Engineer: The target is a TPM domain-containing protein from Moraxellaceae, possibly just one domain of it: MRHIPQKSLSRLFRQLIFVPYLHNRWLSGELKMTLSKRIAQAERGHRGEIRLIIENHLPIGIAYDKDCHGRALQLFGEYGVWDTAHNTGVLIYVNLCEHDLQIIADRGIDAHACDNWQSLCQNTLIYFKKGEMADGLEWLIGEIGRLLNQYFPCDDVSGNELPDAVVYLK

The starting binder is a nanobody: EVQLVESGGGVVQPGGSLRLSCVASRIISSLKSMAWYRQTPGNQRDWLATIKSGGSTRYADSVKGRFTVSRDNAKNTVYLQMNSLRPEDTALYYCRDVDNDYWGQGTLVTVSS

Predicted starting complex, target first:
Amino acid sequence: MRHIPQKSLSRLFRQLIFVPYLHNRWLSGELKMTLSKRIAQAERGHRGEIRLIIENHLPIGIAYDKDCHGRALQLFGEYGVWDTAHNTGVLIYVNLCEHDLQIIADRGIDAHACDNWQSLCQNTLIYFKKGEMADGLEWLIGEIGRLLNQYFPCDDVSGNELPDAVVYLK
Amino acid sequence: EVQLVESGGGVVQPGGSLRLSCVASRIISSLKSMAWYRQTPGNQRDWLATIKSGGSTRYADSVKGRFTVSRDNAKNTVYLQMNSLRPEDTALYYCRDVDNDYWGQGTLVTVSS
């Protein structure tokens, strides 16, 4: 079923007044490197690939027409998360302005693990509410890695179909 | 390291067509995921289409049905066929090696009466 987000002037206005300096101090260069290493670790022993994208706010040009789910679907396509041999890519998208977390899993994963994504989102958002953004993301990456190892194990350590680097969109 | 060179841009009337080319300096494995973007002055680059090495493609909603991305691996070239062009398609068009984050210099497309 195609996602059809509601048009929202209030969502557009929130992006226009968003002040990144107040909301992105936790995301240091050191933390981005740490999260990238956690992704590389989480990709070991299975066919799954994990991509993390963190964005300050929705682009002004789309904020009236798209919500965070629609943005995550666009980024899934753009960053080639679908480009895995067995359709086992997972996108973690965090929008700082909207305080929103999206997990978009490719078809190969949804067929086996779709019930787990909502629980993982809810648990991660508990960390975010406490101001523990870094801990929440490290926990989430670990849990996704564990699930992918459970459902898509591979004797060959081949977790390099997608880059592990964290993408930060200003 | 790969060098990407776009070509095929120019001036075309509304409703017209252009085919852009992106030639890569490296062979084969560095062309796993290639993408096209465009940029108008004062705006961020907009993603248009991605093609993987096996030929599978994905498109932004704004160009789906009008633009087609393809590749010729023997020539290390990625193409963007643009049909039914509109004035709002006027932009500088870039290709990108998505996995390694290399960009071309861009080729200008102008759609005007």

With each chain numbered sequentially, what does the site look like?

Analyst: It spans the target's helical residues Q74, G77, E78 and Y79 and loop residues including W82, D83 and P163. The binder's framework residues Y37 and W47 meet E78, CDR2 lies against W82, and CDR3 reaches Y79 and P163. All structures and binding effects here are computed rather than measured, so they may be mistaken.

Engineer: The binder's S56, in CDR2, rests against the target's W82. How would S56→P change the interaction?

Analyst: It likely wouldn't change it. Proline keeps the W82 contact, suggesting that the serine hydroxyl is dispensable. The parent sequence, meaning the best design so far, stays as it is.

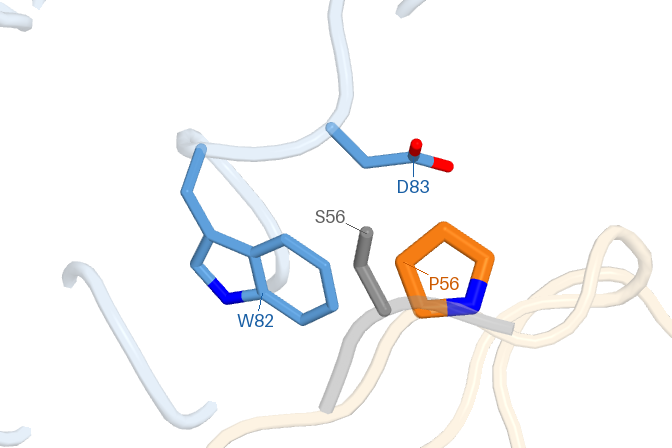
S56→P near the target's W82 and D83, with the old side chain gray, the new one orange and target residues blue. Each close-up shows one of several predicted models, with close polar atoms joined by dashes; the description keeps to bonds found in a majority of the models.

Engineer: Could T50→N + S56→T + D99→Y weaken the interaction? The binder's T50 hydrogen-bonds to the target's E78 backbone, T50 and S56 touch W82, and D99 touches P163.

Analyst: Yes, it likely does, so the set is dropped. No reliable binding pose emerges. Disturbing the backbone hydrogen bond is one possible cause, but the three changes can't be separated.

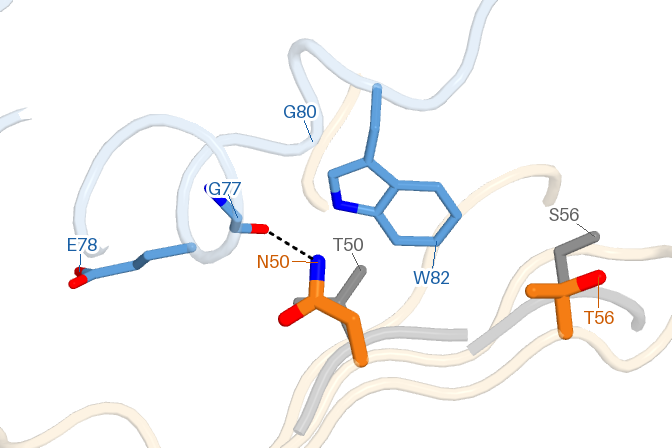
T50→N and S56→T with the target's G77, E78, G80 and W82.

Engineer: How does T50→V alone, at that same contact with the target's E78 and W82, alter recognition?

Analyst: Recognition is predicted to worsen, and the pose is uncertain. Valine has nearly threonine's shape but lacks its hydroxyl, so the hydrogen bond probably matters. T50 stays.

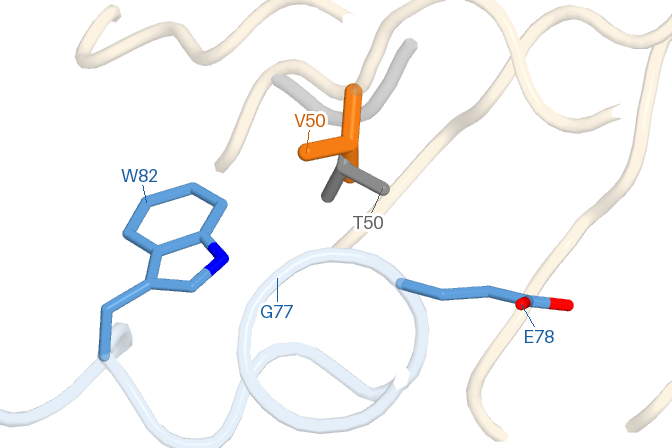
T50→V with the target's G77, E78 and W82.

Engineer: The binder's K52, also in CDR2, lies against the target's W82 and D83. How would K52→L change the interaction?

Analyst: It would be expected to weaken it, with no dependable pose. A branched hydrocarbon may be a poor neighbour for D83's carboxylate, which favors polar partners. Leucine is not kept.

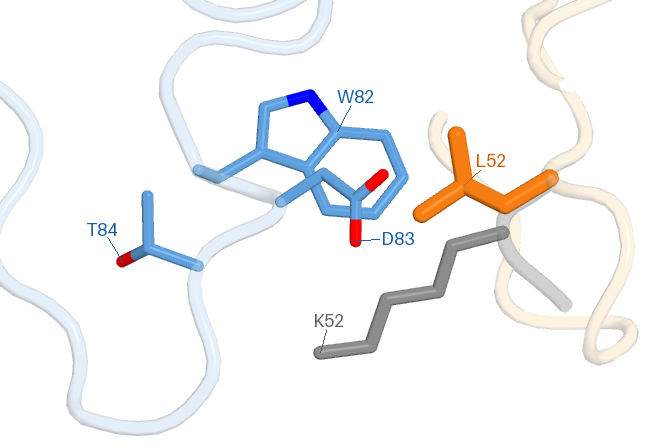
K52→L with the target's W82, D83 and T84.

Engineer: Could S56→F, replacing the serine beside the target's W82, weaken the interaction?

Analyst: Unlikely; predicted binding stays similar. Phenylalanine touches both W82 and D83, yet the added surface brings no clear gain. The parent sequence stands.

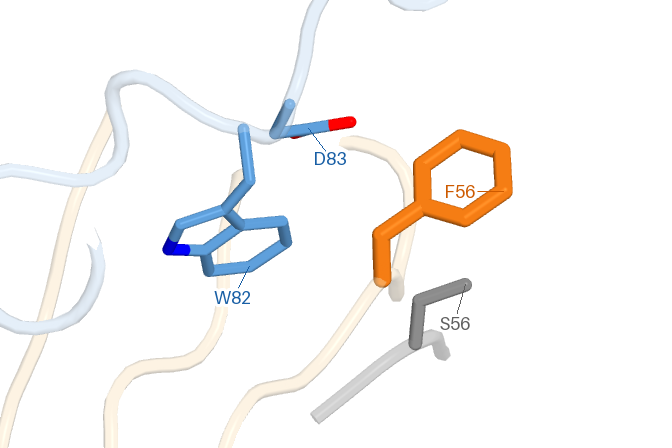
S56→F with the target's W82 and D83.

Engineer: How does K52→P + V98→Y + D99→G alter recognition? K52 meets the target's W82 and D83, while in CDR3, V98 meets Y79 and D99 meets P163.

Analyst: Computed recognition worsens, and the binder has no convincing placement. Proline restricts a backbone, glycine loosens one and tyrosine needs more room than valine. Any could contribute, and none is kept.

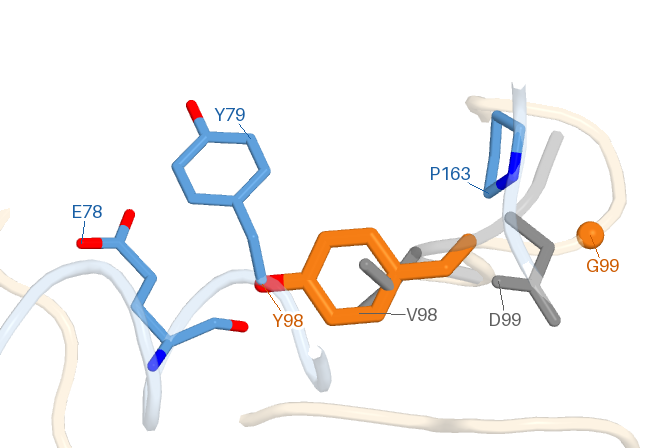
V98→Y and D99→G, overlaid on the earlier design's pose, with the target's E78, Y79 and P163.

Engineer: How would T50→K + K52→Y + R58→M change the interaction? All three original residues touch the target's W82. T50 also bonds to E78, K52 touches D83, and R58 sits near the target's like-charged R107.

Analyst: It would probably weaken it, and the pose is unresolved. Methionine should remove any repulsion from R107, but the set also loses T50's hydroxyl, which may outweigh that. The parent sequence is retained.

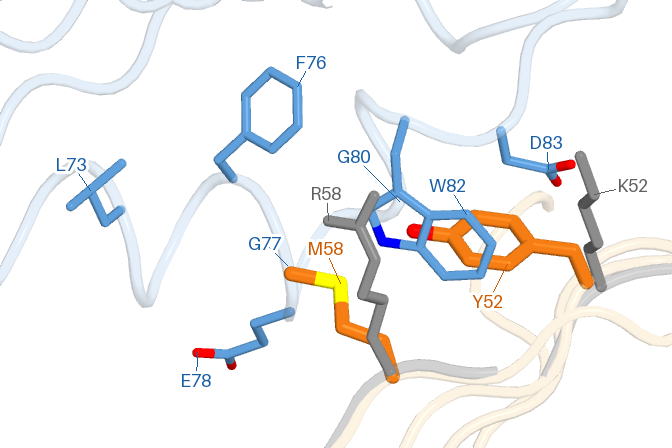
K52→Y and R58→M, overlaid on the earlier design's pose, with the target's L73, F76, G77, E78, G80, W82 and D83.

Engineer: Could S56→T + R58→S + R96→S weaken the interaction? S56 and R58 contact the target's W82, and R96 in CDR3 only grazes Y79.

Analyst: Yes, weaker binding is predicted, without a trustworthy pose. Shortening two arginines removes both contact surface and positive charge near an acidic site, though neither change is tested alone. The set is discarded.

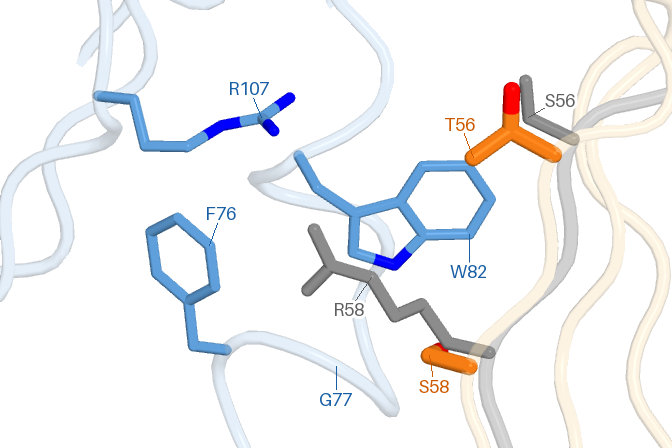
R58→S and S56→T with the target's F76, G77, W82 and R107.

Engineer: The binder's S33, in CDR1, has no lasting contact with the target. How does S33→G alter recognition?

Analyst: Predicted recognition improves, and this becomes the parent sequence. Glycine makes no steady contact either, so its own contacts don't explain the gain. Elsewhere in this model, S56 hydrogen-bonds to the target's D83, and D99 forms a salt bridge with the target's R51.

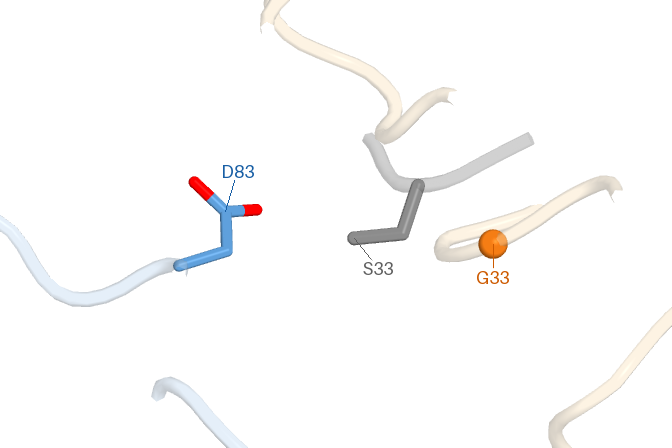
S33→G near the target's D83.

Engineer: How would S56→N + R58→G + D99→Q change the interaction? S56 and D99 hold those new bonds while touching the target's W82 and P163 respectively, and R58 lies on W82 near R107.

Analyst: It would weaken it greatly, according to the prediction, and no clear pose forms. Glycine strips away a side chain covering W82, and glutamine cannot form a salt bridge. Either might contribute. The parent sequence stays.

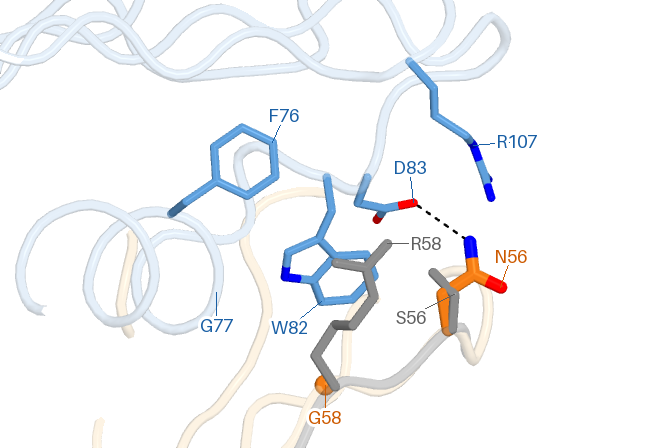
S56→N and R58→G with the target's F76, G77, W82, D83 and R107.

Engineer: Could R58→G + V98→T + D99→R weaken the interaction? The original residues meet the target's W82, Y79, and P163 plus R51, respectively.

Analyst: Yes, it likely weakens it sharply, leaving the pose in doubt, so it is dropped. Both this round and the previous one remove R58 and the negative charge at 99. That makes those changes suspects without isolating either.

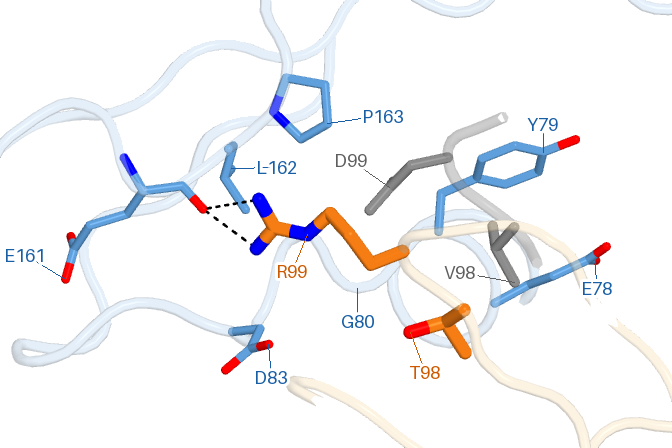
D99→R and V98→T with the target's E78, Y79, G80, D83, E161, L162 and P163.

Engineer: How does K52→N, replacing the lysine against the target's W82 and D83, alter recognition?

Analyst: Modelled recognition improves greatly, giving a new parent sequence. Asparagine keeps both contacts and adds a hydrogen bond to D83. Its short amide may be better placed than lysine's flexible tip in this background, and it offers a donor that leucine lacks. D99's salt bridge to the target's R51 disappears, so that bridge seems dispensable.

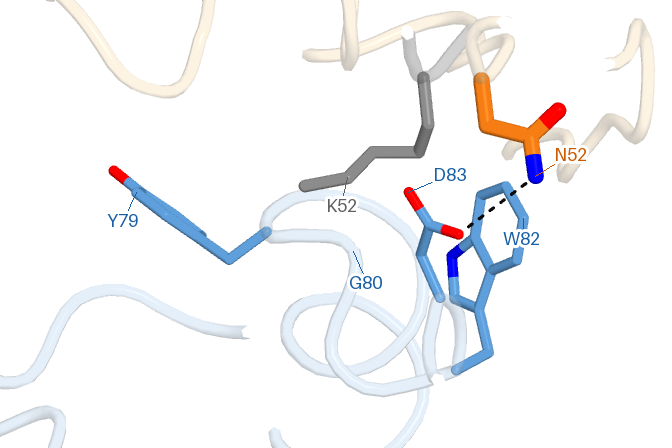
K52→N with the target's Y79, G80, W82 and D83.

Engineer: S56 now just touches the target's W82. How would S56→N alone change the interaction?

Analyst: It likely wouldn't, so serine stays. Asparagine keeps the same contact. Proline, phenylalanine and asparagine each make little difference here, which suggests a tolerant position.

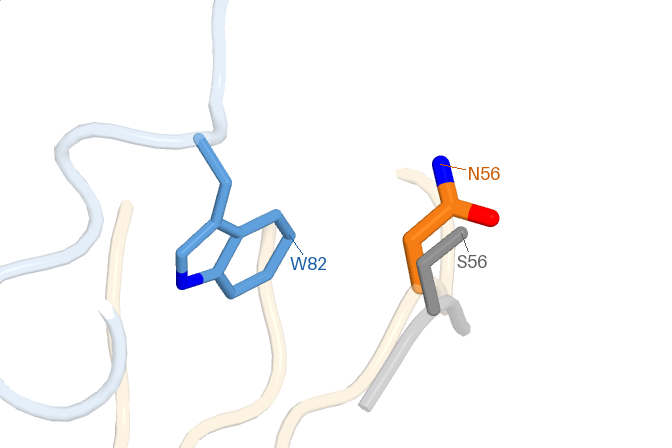
S56→N beside the target's W82.

Engineer: Could G33→R + S53→K + S56→N weaken the interaction? Neither G33 nor CDR2's S53 contacts the target consistently, while S56 touches W82.

Analyst: Unlikely; predicted binding strengthens, and all three changes enter the parent sequence. R33 lies against the target's G80 and D83, forms a salt bridge with D83 and hydrogen-bonds to the backbone of E161. K53 makes no steady contact, and N56 still touches W82. Arginine's reach and charge offer a plausible explanation, but it is not tested alone.

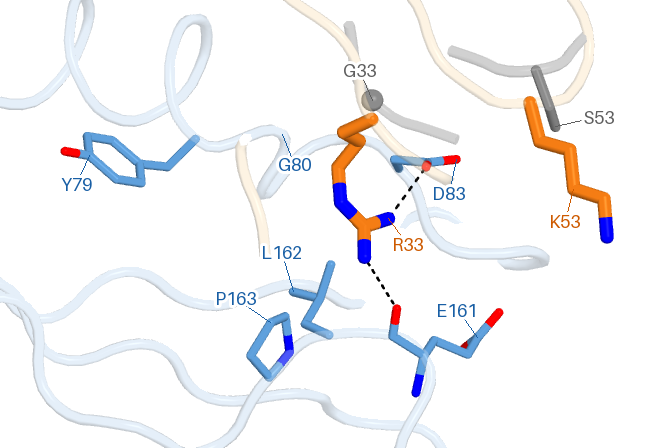
G33→R and S53→K with the target's Y79, G80, D83, E161, L162 and P163.

Engineer: N52 touches the target's W82 and D83 and hydrogen-bonds to D83. How does N52→K alter recognition?

Analyst: Predicted recognition is about the same, so N52 stays. Lysine touches both residues but loses the hydrogen bond. The binder's N56 also loses contact with W82, and R58 with G77. Asparagine's earlier advantage seems to depend on context, perhaps because R33 now supplies a partner for D83.

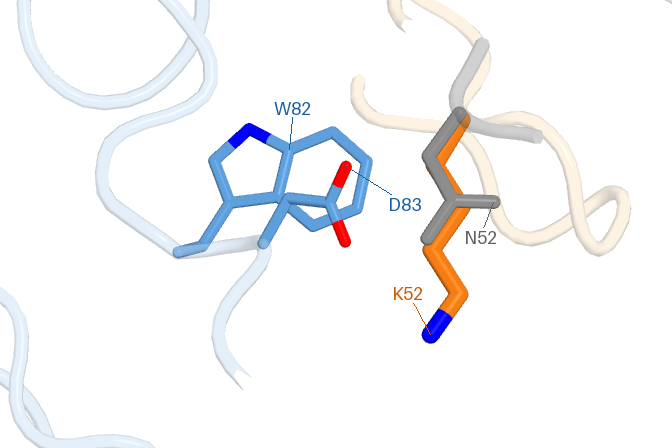
N52→K with the target's W82 and D83.

Engineer: Which design comes out best overall?

Analyst: The one carrying S33→R + K52→N + S53→K + S56→N relative to the start. It is predicted to bind far better, with a confidently modelled interface: EVQLVESGGGVVQPGGSLRLSCVASRIISSLKRMAWYRQTPGNQRDWLATINKGGNTRYADSVKGRFTVSRDNAKNTVYLQMNSLRPEDTALYYCRDVDNDYWGQGTLVTVSS

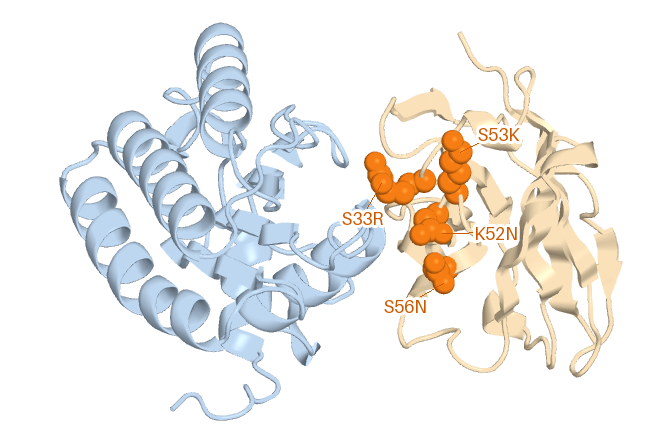
The whole final complex, with the target pale blue, the binder pale orange and side chains that differ from the start as orange spheres.

Engineer: What does this target want from a binder?

Analyst: The predictions favor polar partners for its acidic E78 and D83, with packing around W82 and Y79. For D83, that means arginine at binder position 33 and asparagine at 52, although lysine at 52 does about as well in the final background. For E78, they favor threonine at 50, whose hydroxyl appears to bond to the backbone.

The unchanged Y37 hydrogen-bonds to the target's E78, and W47 covers Q74, G77 and E78. In the final model, the binder's R96 forms a salt bridge with E78 and hydrogen-bonds to Y79, while V98 rests on Y79 and D99 on P163. R58 covers G77 and W82 despite the nearby R107. Keeping R58, R96, V98 and D99 is the cautious choice, since they are only replaced in combinations, all predicted to bind worse.

Position 56 accepts varied side chains. The predictions argue against the purely hydrophobic swaps tried beside the acidic residues: valine at 50 and leucine at 52.